User: How does a nanobody grip a site where greasy side chains lie among charged groups and exposed backbone, so that covering the former can strip water from the latter? The target is a prophage protein.

Target sequence: MEIINMKTIAYQTIKSIADIKLVTTSYPDTFTVYPVAIYSTQHKSHFRDSDMNELLTKWTITIDLFLDQGSLTGITNQLIAKFSAMGFSNDVGDENLSGISRVFIKFTGIVDNAMNRVYEK

Starting nanobody: EVQLVESGGGVVQPGGSLRLSCAASGFTFSNYVMYWYRQAAGIERELIASINNKGVTRYVDSVKGRFTISRDNSENTMYLQMNSLRAEDTGLYYCTAYPSLLYADPDRENYEYWGQGTLVTVSS

Predicted structure:
């Protein structure tokens, strides 16, 4: 059984937010485009059946947002709304790095590969 | 606009059968995972059966072997065949839908849709 690829879905979701000017997986040596979203995903088996099919996969999607001037609140709220609508939970932190605003978002969810959804009790 | 309309509920004797229907409109039915929930008086809603967009089914243990979920994508309709009904099956039965992650739409704002429910009463 093939697992659902949340990396592709996460990219499409982040890219759908018009105010984000760059969506990438690599931190640049020099930030020249803002707002920028740098994301990564991790996954691991959460449950396998007796035939070793991965039925449930735990996914973590992390998004690091950077903005040189203004507020990341609008972009952050849109990301939270889109991923929470799917069923992901989130944890959010922010900081200022030498005048650059940063918001870090961690989305976590259990994906059901047979039912093709984020797991819900 | 997404609409889910349940029908087929009614009063039935223990051991009897009912077939529920859920007519869907406003979305591409074949791209959605479909569910039946039930709610007995004073109890939270309980997921009882599900069927994904490719026809894979799951059931809770209490209905396994007695209930059969199915779908007809050409008629945009999901069904629940309920056999060997028991008094504890009494409740309000809801149809729900979730868009399959295989057909993700990045502009989608809502993922969970609910019908109004159809009442099933099993009385001796």
């Amino acid at each position: 059984m093939e697992i659902i690829n949340m990396k592709t879905i996460a990219y499409q979701t982040i890219k759908s937010i018009a105010d984000i000017k760059l969506v990438t997986t690599s931190y640049p040596d020099t930030f020249t485009v803002y707002p920028v979203a740098i994301y990564s995903t991790q996954h691991k088996s959460h449950f396998r059946d007796s035939d070793m099919n991965e039925l449930l996969t735990k996914w973590t999607i992390t998004i690091d947002l950077f903005l040189d001037q203004g507020s990341l609140t609008g972009i952050t709220n849109q990301l939270i709304a889109k991923f929470s609508a799917m069923g992901f939970s989130n944890d959010v932190g922010d900081e200022n790095l030498s005048g650059i605003s940063r918001v870090f978002i961690k989305f976590t969810g259990i994906v059901d590969n047979a039912m093709n959804r984020v797991y819900e009790k | 606009e997404v609409q889910l309309v349940e029908s087929g509920g009614g009063v039935v004797q223990p051991g009897g059968s009912l077939r529920l229907s859920c007519a869907a409109s406003g979305f591409t039915f074949s791209n959605y995972v479909m569910y039946w929930y039930r709610q007995a008086a004073g109890i939270e809603r309980e997921l009882i059966a599900s069927i994904n967009n490719k026809g894979v089914t799951r059931y809770v243990d209490s209905v396994k072997g007695r209930f059969t979920i199915s779908r007809d994508n050409s008629e945009n309709t999901m069904y629940l065949q309920m056999n060997s009904l028991r008094a504890e099956d009494t409740g309000l039965y809801y149809c729900t839908a979730y868009p399959s992650l295989l057909y993700a739409d990045p502009d989608r704002e809502n993922y969970e849709y609910w019908g109004q429910g159809t009442l099933v009463t099993v009385s001796s």

Model: It has to cover the nonpolar surface while giving buried polar groups new partners. The starting design sets CDR1 and CDR2 against the target's D112 to R117 stretch, while CDR3 also reaches the neighbouring helices. All structures here are predicted, and every binding outcome is computed from them rather than measured. Numbering runs sequentially along each chain, not by an antibody scheme.

User: Each step mutates the parent, the best nanobody so far. What happens with Y98→E and Y111→D?

Model: In CDR3, Y98 hydrogen-bonds to the backbone of target M86 and V118 and lies against M86 and R117, while Y111 covers target A85 and M86. Computed binding goes down sharply, and no reliable pose emerges. Putting carboxylates on a partly nonpolar surface is probably costly, though the two effects cannot be separated.

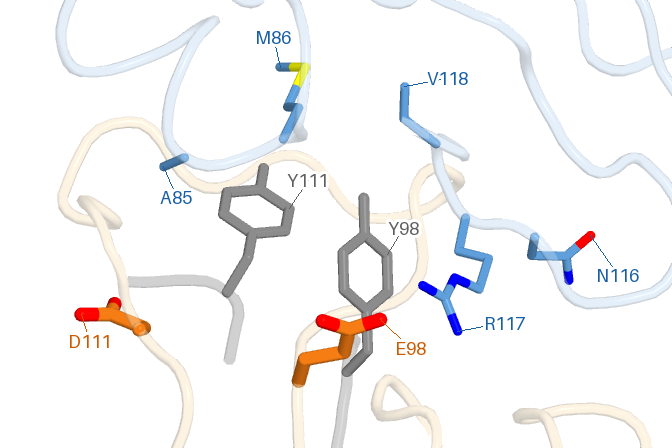
Y98→E and Y111→D near target A85, M86 and R117, with old side chains gray, new ones orange and target residues blue. Dashes in these pictures mark polar contacts in a single prediction; the description keeps to bonds found in a majority of the models.

User: What about V56→T with L101→M?

Model: V56 in CDR2 only grazes target M115. L101 in CDR3 touches target I4, N116 and R117 and pairs its backbone with that of N116. The variant comes out behind in the prediction. Its placement is too uncertain for contacts to explain why.

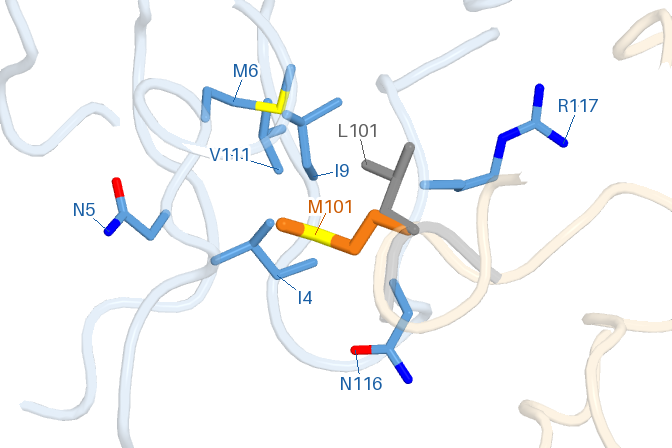
L101→M laid onto the parent's pose, near target I4, N116 and R117.

User: And L101→I alone?

Model: This replaces the same leucine beside target I4, N116 and R117, and it is expected to hurt. Isoleucine keeps the backbone pairing and reaches target M6, M86, V111 and V118, but binder Y98 and P106 lose their hydrogen bonds to target M86 and K82. Branching nearer the backbone may nudge the rest of the loop out of place.

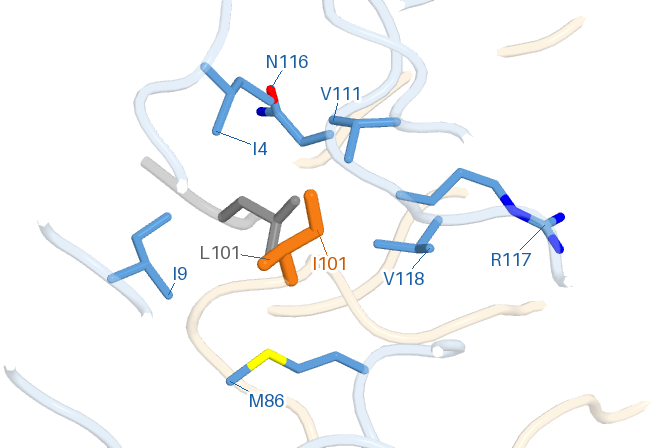
L101→I among target I4, M86, V111 and V118.

User: What does R58→D do?

Model: R58 in CDR2 forms a salt bridge with target D112 and rests against target M115. The mutation is expected to reduce affinity greatly. There is no dependable pose, but aspartate would plausibly turn attraction into repulsion and be too short to cover the methionine.

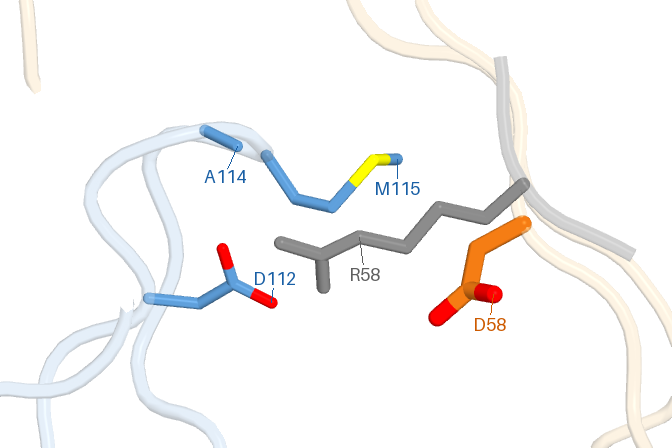
R58→D beside target D112, A114 and M115.

User: How does Y98→W fare?

Model: The tyrosine links the backbones of target M86 and V118, with its ring against R117. Tryptophan is inferior by the score, so the starting design remains the parent. The pose is unresolved; the bulkier ring may be unable to reproduce the tyrosine's bonding geometry.

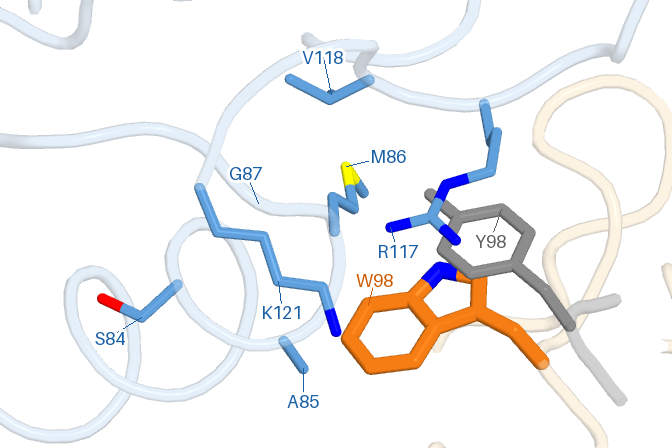
Y98→W near target M86, R117 and V118.

User: What about S100→N?

Model: S100 in CDR3 makes only glancing contact with target N116. Computed binding goes up, and this variant becomes the parent. The longer asparagine lies against N116 and hydrogen-bonds to it, a likely source of the gain, since amides can both donate and accept. Binder E112 also gains a salt bridge to target R117, while binder N53 gives up its bond to target N116.

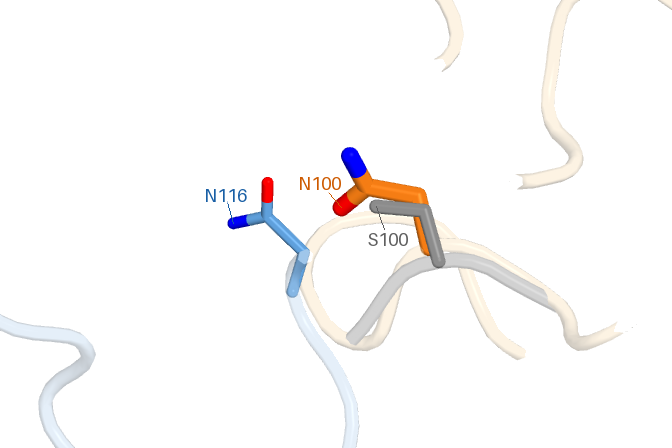
S100→N beside target N116.

User: And V33→L, N52→I and P106→Q together?

Model: V33 in CDR1 and N52 in CDR2 both touch target M115, and N52 bonds to the backbone of target A114. P106 in CDR3 meets target Q12 and bonds through its backbone to target K82. The variant falls far behind in the prediction. L33 and I52 still touch M115, but the A114 bond disappears and Q106 finds no lasting partner. Those lost attachments may explain the drop, though no single mutation can be blamed.

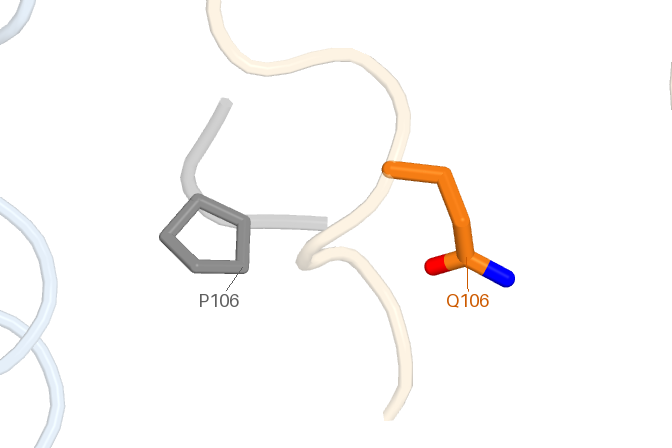
P106→Q, with the parent laid onto the new pose and no target residue close enough to draw.

User: What happens with Y98→D?

Model: Y98 still bonds to the backbone of target M86 and V118. This mutation is expected to hurt badly, and it yields no trustworthy pose. Aspartate is short and normally cannot donate a hydrogen bond, so it probably suits backbone carbonyls poorly, even with target R117 nearby.

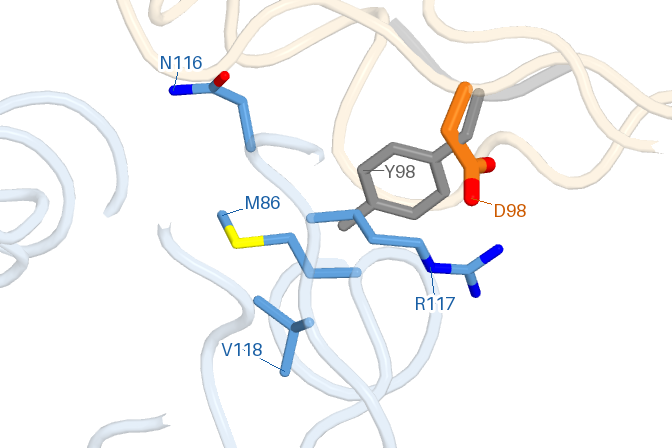
Y98→D laid onto the parent's pose, near target M86, R117 and V118.

User: And Y98→F?

Model: This removes only the hydroxyl from the residue bonding to target M86 and V118. Computed binding drops steeply. The ring stays against target R117, but both backbone bonds vanish, as does binder E112's salt bridge. That suggests a ring alone is insufficient here and hydrogen bonding to the target's backbone matters.

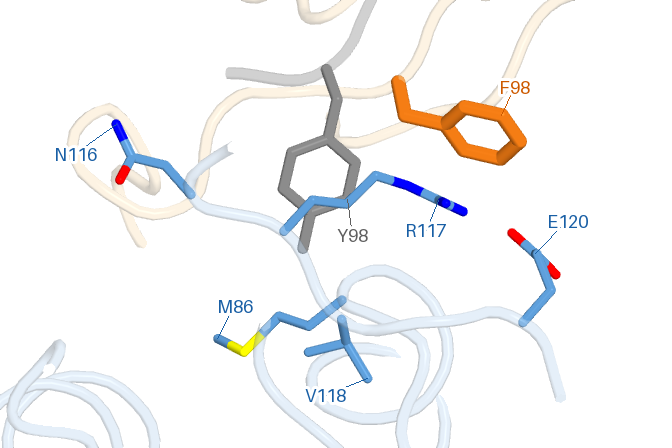
Y98→F near target M86, R117 and V118.

User: What about Y98→R with N100→S?

Model: Y98 holds the backbone of target M86 and V118, and N100 bonds to target N116. The pair is inferior by the score, leaving the parent unchanged. In a shifted pose, R98 forms a salt bridge with target E120 but sits near the positive target R117, and S100 scarcely reaches N116. Undoing the earlier asparagine gain could account for some of the loss, so arginine's own effect is unclear.

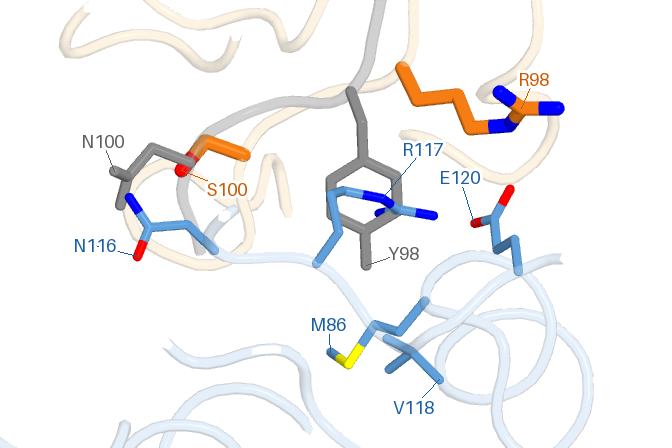
Y98→R and N100→S near target N116, R117 and E120.

User: How about Y35→D, I51→V and L102→Y?

Model: Y35 in CDR1 leans on target R117. I51 in CDR2 just brushes target M115, as L102 in CDR3 does target I4 and N116. The combination is expected to enhance affinity and becomes the parent. The pose shifts: D35 forms a salt bridge with R117, binder S50 hydrogen-bonds to that same arginine, and Y102 covers target I4, I9 and N116. V51 stays marginal. Charge pairing and fuller packing could both contribute.

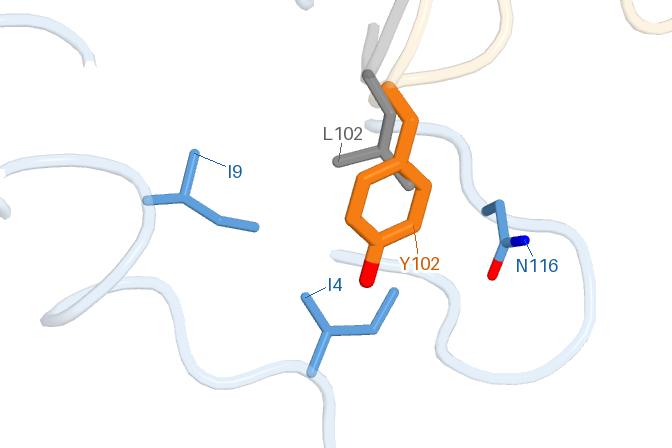
L102→Y near target I4, I9 and N116, with the parent laid onto the new pose.

User: What do D35→G and Y98→H do?

Model: D35 pairs with target R117, while Y98 now touches target R117 and V118 and bonds to the latter's backbone. The prediction puts this variant far behind. Glycine has no stable contact, histidine keeps only the contact with R117, and binder S50 and N52 each lose a hydrogen bond. The polar network around the target's arginine appears to unravel.

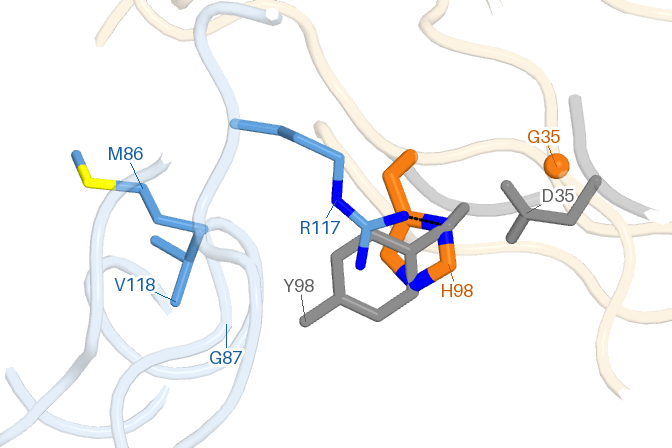
D35→G and Y98→H near target M86, R117 and V118.

User: And P106→I with Y111→L?

Model: In this parent, P106 rests on target A81 and K82, and Y111 on target S84 and A85. Computed binding goes down a long way. I106 touches target S16 and makes a backbone bond to K82, and L111 keeps the tyrosine's partners, so these contacts explain little. Binder A104 leaves target A85 and M86, hinting that the loop changes shape.

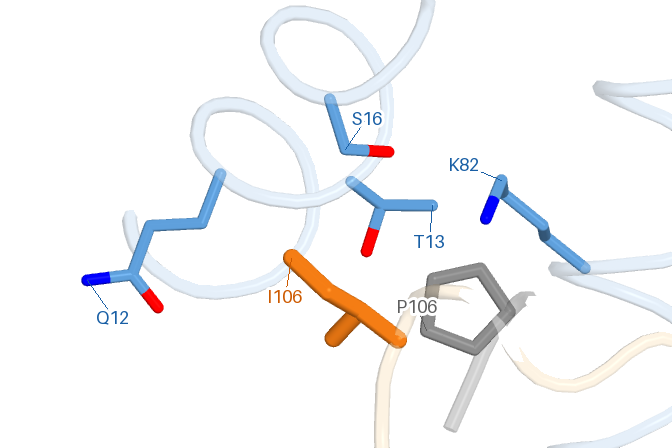
P106→I near target Q12, S16 and K82, with the parent laid onto the new pose.

User: What about Y98→F, L101→P and Y102→L?

Model: Y98 bonds to target V118, and Y102 covers target I4, I9 and N116. L101 nestles among target I4, M6, M86 and V118 while pairing with the N116 backbone. The trio is expected to reduce affinity severely and is discarded. No pose is convincing, but proline lacks a backbone NH and could disrupt that pairing, and Y98→F already fares poorly alone.

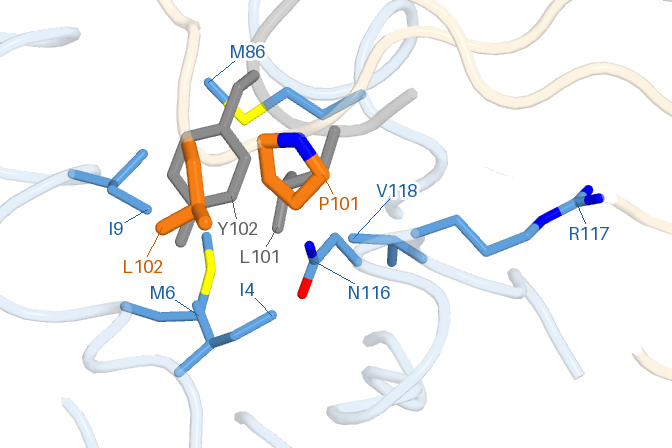
L101→P and Y102→L near target I4, M6, I9 and N116.

User: And Y98→R with Y102→R?

Model: Y98 lies against target R117 and V118, and Y102 against target I4, I9 and N116. This variant is superior by the score and becomes the parent. With another shift in pose, R98 bonds to the backbone of target S84 and A85 and lies along A85 and M86. R102 bonds to target N116 and the backbone of target E2 and N113. Arginine's long stem and multiple donors seem to suit these carbonyls. R98 remains near target R117, but binder D35, absent in the earlier arginine step, may soften the repulsion.

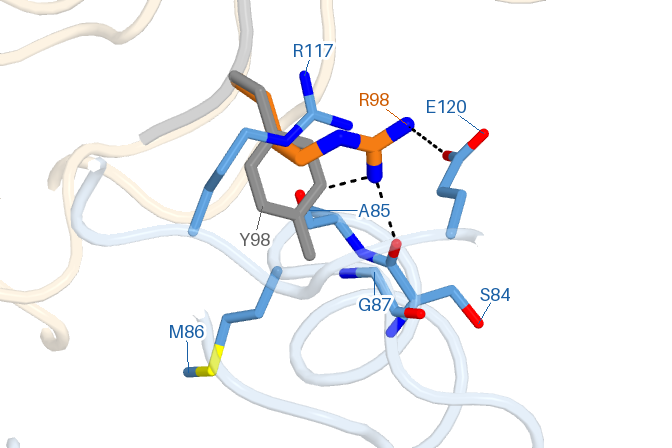
Y98→R near target S84, A85, M86 and R117, with the parent laid onto the new pose.

User: What happens with P99→L and N100→W?

Model: P99 in CDR3 touches target A85, and N100 hydrogen-bonds to target N116. These mutations are expected to hurt greatly. W100 spreads over target I4, A114 and N116 without that bond, although L99 bonds to N116 through its backbone. Binder S50 and N52 lose bonds to target R117 and M115, so the added bulk may displace the neighbouring loops.

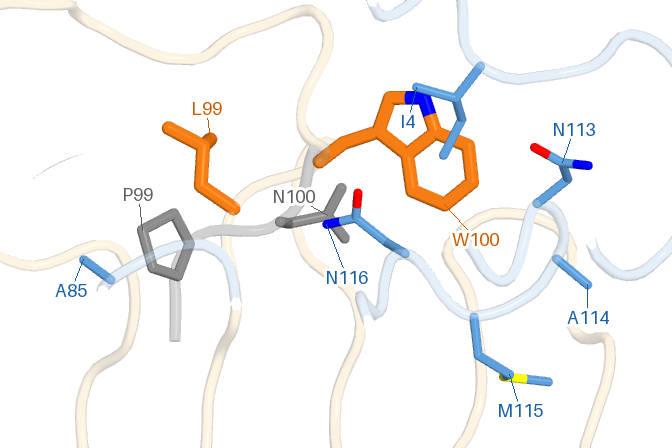
P99→L and N100→W near target I4, A85, A114 and N116.

User: How do N100→S, R102→L and Y103→D fare?

Model: N100 and R102 both bond to target N116, R102 also holds the backbone of target E2 and N113, and neighbouring Y103 only skims N116. Computed binding goes down, so the parent stands. L102 still touches target I4 and N116, while S100 and D103 hardly engage. The missing hydrogen bonds are a likely cause.

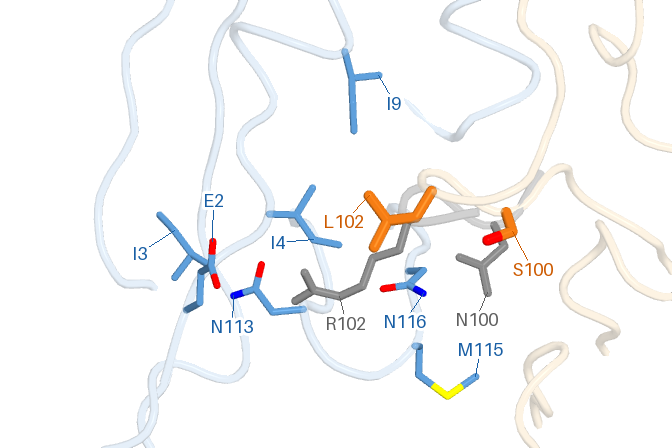
R102→L and N100→S near target E2, I4, N113 and N116.

User: Which design is best overall?

Model: The one carrying Y35→D, I51→V, Y98→R, S100→N and L102→R. It comes out far ahead of the start in the prediction, with a confidently modelled interface.

Its sequence: EVQLVESGGGVVQPGGSLRLSCAASGFTFSNYVMDWYRQAAGIERELIASVNNKGVTRYVDSVKGRFTISRDNSENTMYLQMNSLRAEDTGLYYCTARPNLRYADPDRENYEYWGQGTLVTVSS

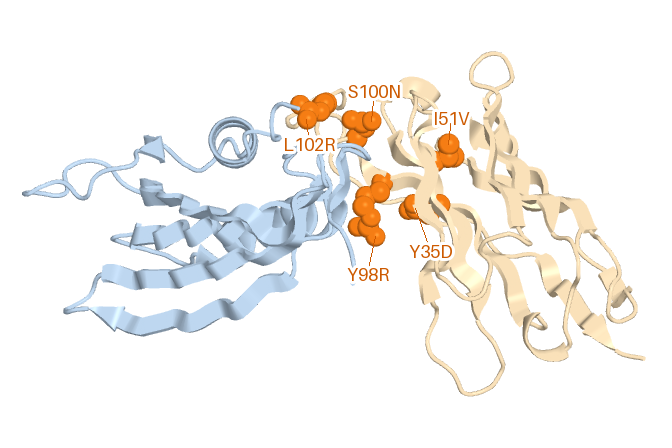
The whole final complex, with the target pale blue, the binder pale orange and side chains that differ from the start as orange spheres.

User: What does this target want from a binder?

Model: The predictions favor polar partners along the target's D112 to R117 stretch. That means arginine at binder position 58 for target D112, aspartate at 35 with serine at 50 for target R117, asparagine at 52 for the target's A114 and M115 backbone, and asparagine at 100 for target N116. Leucine at binder position 101 fills the nonpolar patch around target I4, M6 and M86 while pairing backbones with N116.

At binder positions 98 and 102, they favor long side chains that both pack and donate hydrogen bonds to the target's backbone. Tyrosine serves at 98 in the earlier poses, and arginine at both does best alongside D35, although several of these preferences rest on combined mutations.

They disfavor acids at 58 or 98, phenylalanine or tryptophan at 98, and isoleucine at 101. Combinations that put proline at 101, add bulk at 99 and 100, or replace P106 also fall behind. Extra nonpolar contact is not expected to help here when it costs well-placed hydrogen bonds.